User: The target is the archaeal molybdopterin synthase sulfur carrier subunit.

Target sequence: MGKVVLYGELARRAGTREINVNTTGRTVLEILFNIAEQYNIKDLLFAKGKVRPFYLILIDGKDFLTLGLLNKQIEEEKEIKVIPVFHGGKS

Starting nanobody, numbered sequentially along the chain: QVQLAESGGGLVQPGGSLRLSCSASGGIVNIKNMGWYRQAPGKQRELVASILDLYIDVTNYADSVKGRFTISRDNVEKRVYLEMNNLKPEDTAVYYCNARKGLQDYWGQGTQVTVSS

Predicted structure:
Amino acid sequence: MGKVVLYGELARRAGTREINVNTTGRTVLEILFNIAEQYNIKDLLFAKGKVRPFYLILIDGKDFLTLGLLNKQIEEEKEIKVIPVFHGGKS
Amino acid sequence: QVQLAESGGGLVQPGGSLRLSCSASGGIVNIKNMGWYRQAPGKQRELVASILDLYIDVTNYADSVKGRFTISRDNVEKRVYLEMNNLKPEDTAVYYCNARKGLQDYWGQGTQVTVSS
């Protein structure tokens, strides 16, 4: 079973840092959508069809957001880290 | 308690069209994460198309169906549709409606689509 690890305000609002989820056969976007709905963090993570640009979404050391890989189907159970990167005191 | 029901399957000749419908009842108030999956004999179930409510509808399709299939939804009637055009024998499968609410998955019973001359 894979997991999503939330950082900063995402973790505080969600009330948890680690969430076990199956990732095989699913896209990162779908996984993040499901987590966001379950833990009521959708407004923090998304705006109008997109993940907000203030996050690193790391899988195996690669930032899937910057690489444009959010719609790529994940072939294995993975750890997905969602890390706010804005230093202006808003993350 | 969440109930999904597929309809619209059948036998069609190659090049033909079908429209699948999925209705949702029970505890789902809004349909925000819906999809169509299919399973052919001897193969694993695969994603065909999905629709996510990210404040606008965001759709995703398997490469094998892009340009031929269209997913859509009707939130008032709590239905999701799959328009299938230019059908090919390799599209033959049982098609399943899927809904997700947070981390919970719900599946319909499936509807058979057979594409044969």
């Amino acid at each position: 079973m894979g997991k999503v690890v939330l950082y900063g305000e995402l973790a505080r609002r969600a009330g948890t840092r680690e969430i076990n989820v199956n990732t095989t056969g699913r896209t990162v976007l779908e996984i993040l959508f499901n987590i966001a709905e379950q833990y009521n963090i959708k407004d923090l993570l998304f705006a109008k069809g997109k993940v907000r640009p203030f996050y690193l979404i790391l899988i195996d050391g690669k930032d899937f957001l910057t690489l444009g890989l959010l719609n790529k189907q994940i072939e294995e159970e993975k750890e997905i880290k969602v890390i706010p990167v804005f230093h202006g005191g808003k993350s | 308690q969440v109930q999904l029901a597929e309809s619209g399957g059948g036998l069609v000749q190659p090049g033909g069209s079908l429209r699948l419908s999925c209705s949702a009842s029970g505890g789902i108030v809004n349909i925000k994460n819906m999809g169509w999956y299919r399973q052919a004999p001897g193969k694993q179930r695969e994603l065909v198309a999905s629709i996510l409510d990210l404040y606008i509808d965001v759709t995703n399709y398997a490469d094998s169906v892009k340009g031929r299939f269209t997913i859509s939804r009707d939130n008032v009637e709590k239905r999701v549709y799959l328009e299938m055009n230019n059908l090919k024998p390799e599209d033959t499968a049982v098609y399943y409606c899927n809904a997700r609410k947070g981390l919970q998955d719900y599946w319909g019973q499936g509807t058979q689509v057979t594409v044969s001359s």

Reply: All structures and binding outcomes here are computed predictions, not assay measurements.

User: What does L54H do to the nanobody?

Reply: It ranks far lower. L54, in CDR2, rests against the target's L29, F33, F46 and G49, making a backbone hydrogen bond to G49. Histidine yields no reliable pose, perhaps because its polar ring suits this greasy patch poorly.

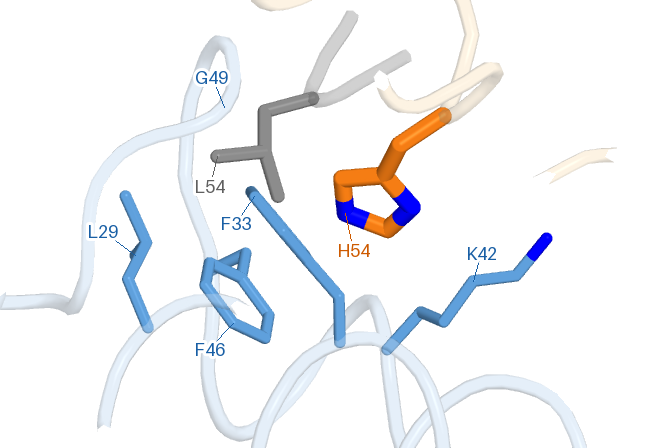
L54H (old side chain gray, new orange) beside target L29, F33 and F46 (blue). Each close-up shows one of several predicted models, with close polar atoms joined by dashes; only those that persist from model to model count as bonds in the text.

User: And K32Y, L52W and Y55F together?

Reply: This design ranks far lower, with no dependable pose. K32 in CDR1 and L52 in CDR2 both touch target F33, where larger rings might crowd. Phenylalanine also lacks the hydroxyl with which Y55 can bond to target D43's backbone.

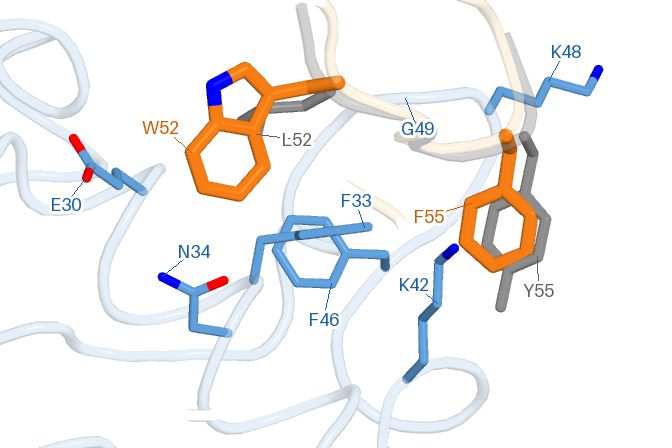
Y55F and L52W near target F33, K42 and F46.

User: What about L54S?

Reply: It ranks far below the parent, and its placement is uncertain. Serine could keep the backbone bond to target G49, so the likelier loss is leucine's hydrophobic bulk.

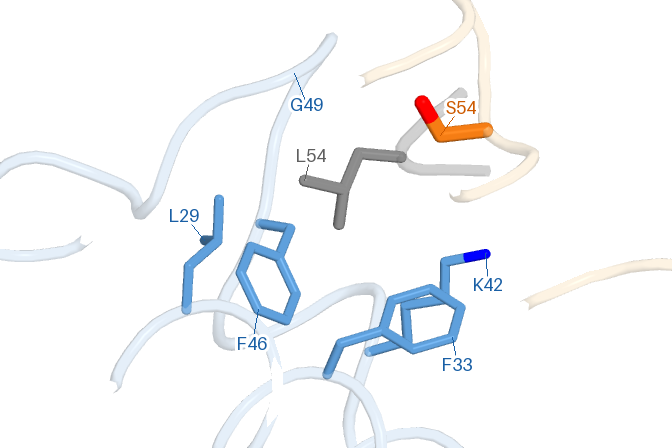
L54S, overlaid on the parent's pose, by target L29, F33 and F46.

User: How do L54Y, Y55M and L103P fare?

Reply: Far lower, without a trustworthy pose. Two CDR2 contacts change at once, while proline may distort CDR3, where L103's backbone bonds to target Q38. Their effects cannot be separated.

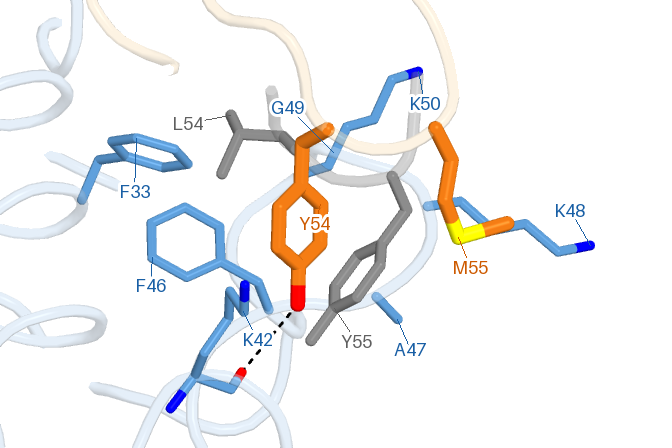
L54Y and Y55M near target F33, F46 and K48.

User: N33T, Y55T and K101Y?

Reply: The design ranks lower and has no reliable pose. N33, in CDR1, hydrogen-bonds to target N34, and Y55 lies along target K42, F46, A47 and K48. Threonine may be too short for those contacts. K101, in CDR3, only grazes target Q38.

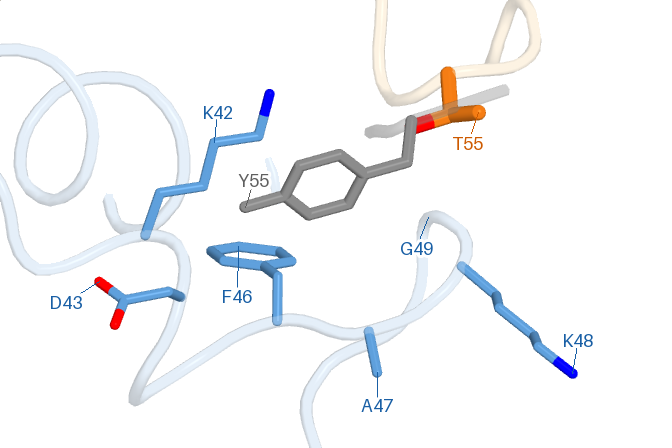
Y55T beside target K42, F46 and K48.

User: What happens with Y55W?

Reply: It ranks higher and becomes the parent. Tryptophan covers the same target residues as tyrosine, its broad ring plausibly suiting F46 and the lysine stems, though the bond to D43 goes. Binder Y37 and L47 gain hydrogen bonds to target E30 and Q73, while L54 leaves target L29.

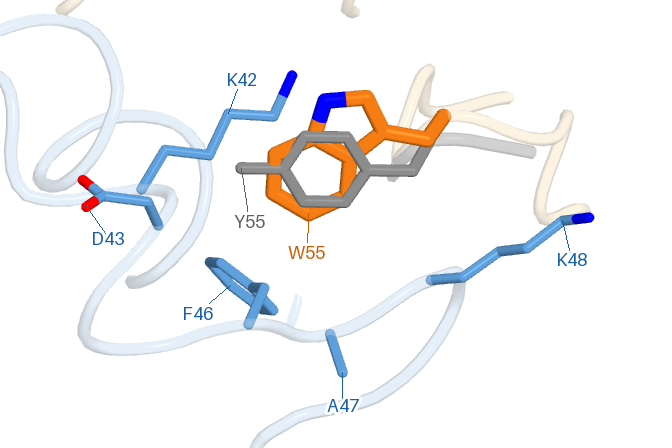
Y55W beside target K42, D43, F46 and K48.

User: Now D57Y with K101R?

Reply: The pair ranks lower. CDR2 position 57 makes no steady contact either way, and R101 merely brushes target E37 and Q38. Hydrogen bonds from binder Y37 to target E30 and binder N60 to target N71 disappear, suggesting an indirect effect.

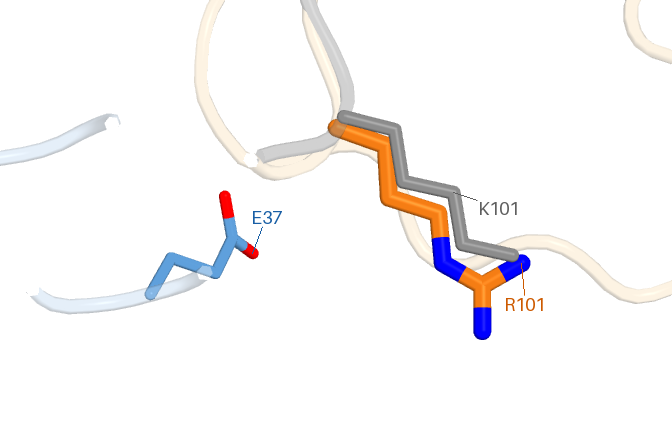
K101R near target E37.

User: L54I, L103R and D105S?

Reply: These rank far lower, leaving the pose unresolved. Isoleucine changes the shape facing target F33 and F46, arginine adds charge where L103 meets target I35, and serine cannot make D105's salt bridge from CDR3 to target R26. Any could contribute.

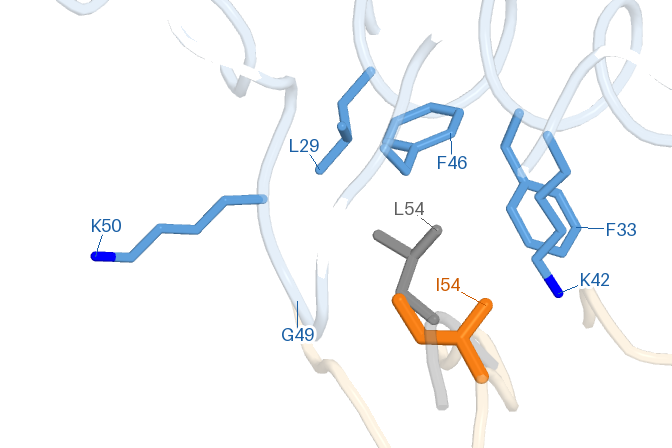
L54I, overlaid on the parent's pose, near target F33, F46 and G49.

User: What about N33H, D53A and L103H?

Reply: Again the ranking is far lower, with no credible pose. Histidines may fit poorly where N33 bonds to target N34 and L103 touches target I35 and Q38. D53's bond to target K42 uses backbone, which alanine could retain.

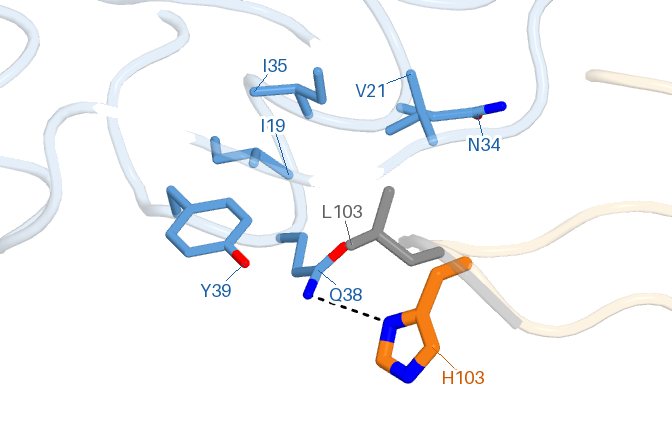
L103H among target N34, I35 and Q38.

User: And L52I, L54P and D105S?

Reply: This combination falls far lower and cannot be placed confidently. Both CDR2 leucines against target F33 change shape, proline lacks a backbone NH for hydrogen bonding, and the partner for target R26 is removed.

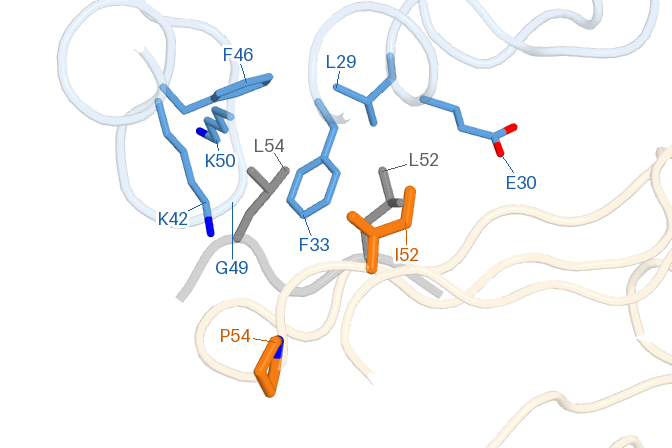
L54P and L52I, overlaid on the parent's pose, near target L29, F33 and F46.

User: How about D53S with W55E?

Reply: It ranks higher, so both swaps carry forward. The pose shifts: S53 has no steady contact, and E55 touches only target K48, whose charge may suit it. Binder S50 now bonds to target E30, L52 also meets E30, and L54 regains target L29. Binder K32 escapes the like charge of target K42. These changes may outweigh lost contacts, including binder Y37's bond to E30, but neither swap is isolated.

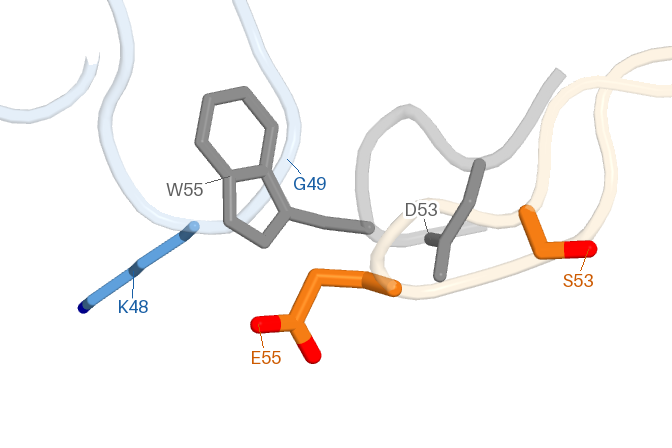
W55E and D53S near target K48 and G49, with the old binder overlaid on the new pose.

User: R100V and K101R?

Reply: Together they rank lower. In CDR3, valine trades R100's like-charge contact with target R26 for packing on target N34, and binder D105 pairs with R26. But R101 loses lysine's salt bridge to target E37, binder N60 leaves target Q73, and L54 leaves target L29. The losses apparently dominate.

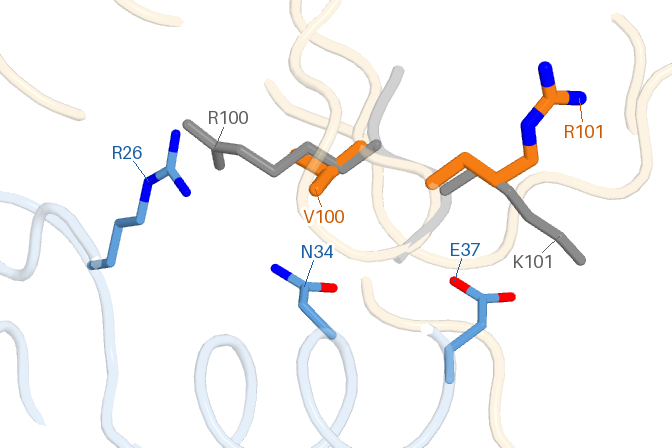
R100V and K101R near target R26, N34 and E37.

User: What do S50N, R100Y and L103F do?

Reply: The design ranks far lower, with no settled pose. Asparagine may disrupt S50's bond to target E30, and the rings may crowd CDR3 against target R26 and Q38.

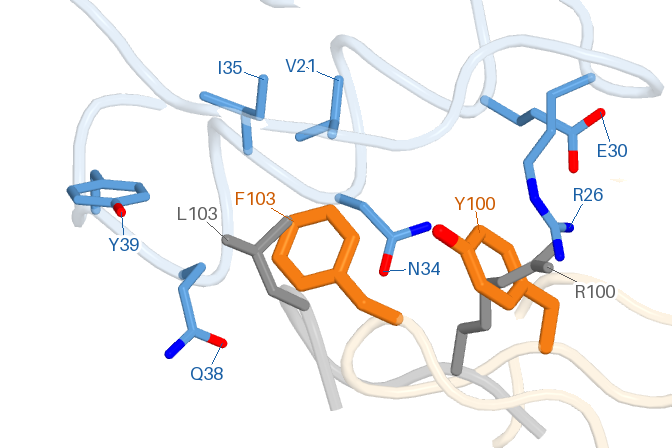
L103F and R100Y near target R26, N34 and Q38.

User: E55Y, V58M and G102T?

Reply: Far lower, and the pose is doubtful. Tyrosine removes the acid beside target K48, and methionine lengthens the side chain facing target L29 and N71. Threonine may strain CDR3, where G102's backbone bonds to target E37.

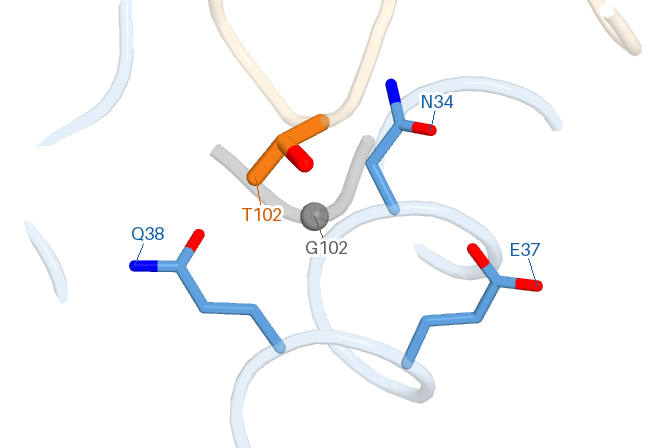
G102T beside target N34, E37 and Q38.

User: And V29S, I56E and R100V?

Reply: This ranks higher and is the new parent. Binder positions 29 and 56 make no steady contacts before or after. V100 again rests on target N34, removing a positive charge near R26. Binder N33, L47 and N60 gain contacts with target E30, Q73 and N71 respectively, although K101's salt bridge goes. Since R100V also appears in a lower-ranking design, the contacts don't establish which swap helps.

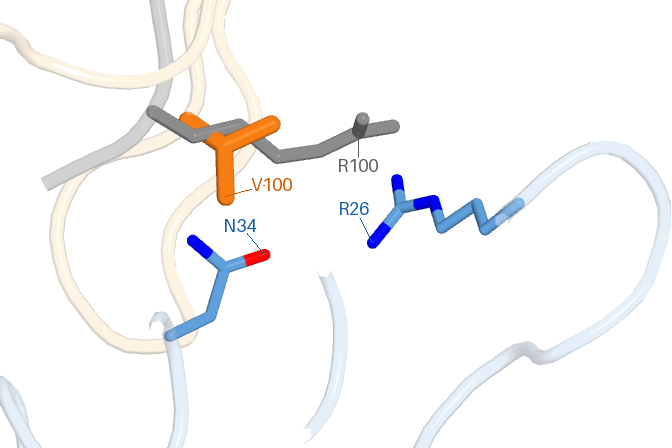
R100V near target R26 and N34.

User: What about S50A, L52E and V100Q?

Reply: They rank far lower, with no reliable pose. Alanine cannot make S50's bond to target E30, while glutamate puts an acid beside E30 and the hydrophobic L29 and F33. Glutamine adds polar bulk near target N34.

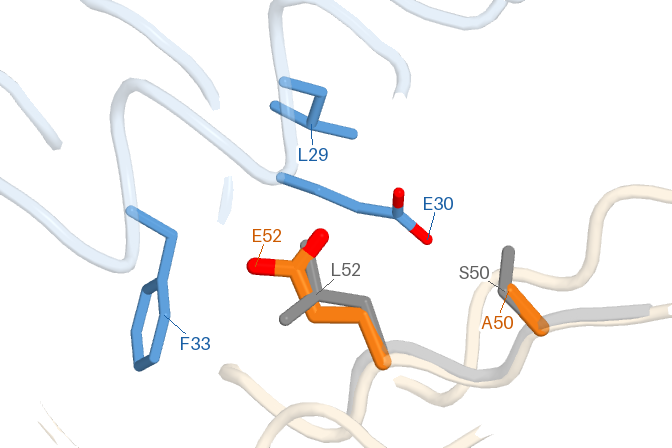
L52E and S50A, overlaid on the parent's pose, near target L29, E30 and F33.

User: N33D and T59V?

Reply: The result ranks far lower. D33 keeps the bond to target N34 but sits by negatively charged target E30, while V59 preserves CDR2's backbone bond to target N71. Binder S50, N60 and G102 lose contacts with target E30, T27 and E37 respectively. Repulsion is a plausible cause, though not isolated.

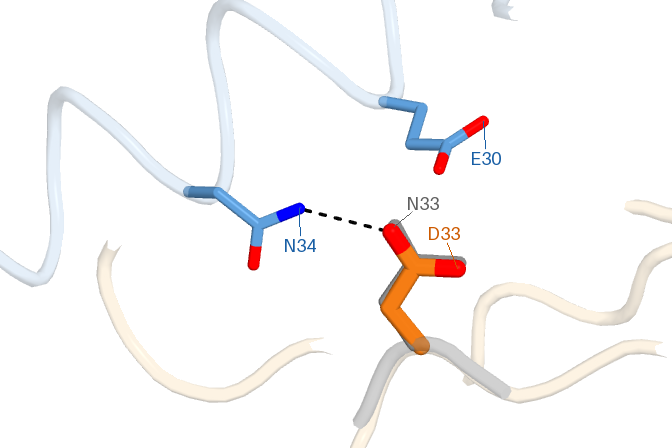
N33D beside target E30 and N34.

User: Which design is best overall, and what does this target want?

Reply: The best carries V29S, D53S, Y55E, I56E and R100V. It ranks far higher than the start, with a confidently predicted interface.

Final sequence: QVQLAESGGGLVQPGGSLRLSCSASGGISNIKNMGWYRQAPGKQRELVASILSLEEDVTNYADSVKGRFTISRDNVEKRVYLEMNNLKPEDTAVYYCNAVKGLQDYWGQGTQVTVSS

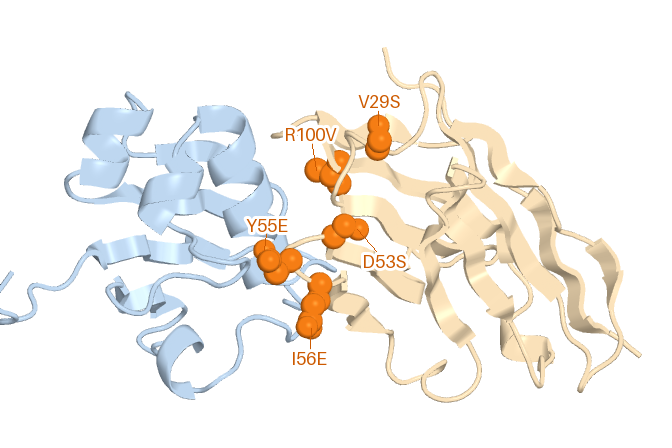
The final complex, with target pale blue, binder pale orange and changed side chains as orange spheres.

The predictions favor hydrophobic CDR2 side chains, L52, L54 and V58, over the target patch around L29 and F33. Evidence is clearest for L54, where histidine or serine alone ranks far lower. Position 55 is more adaptable, taking tryptophan in the earlier pose and glutamate by target K48 alongside S53.

Around that core, the favored design uses neutral polar N33 and S50 to bond to target N34 and E30. Binder T59 and N60 hold target N71, and framework L47 meets target G25 and Q73. CDR3 offers small hydrophobic V100 to target N34, backbone bonds from G102 and L103 to target E37 and Q38, and acidic D105 to target R26.

The predictions argue against replacing L54 and, less certainly because those swaps come in groups, against acids near target E30, extra bulk at binder positions 50, 52 and 102, or losing L103 or D105.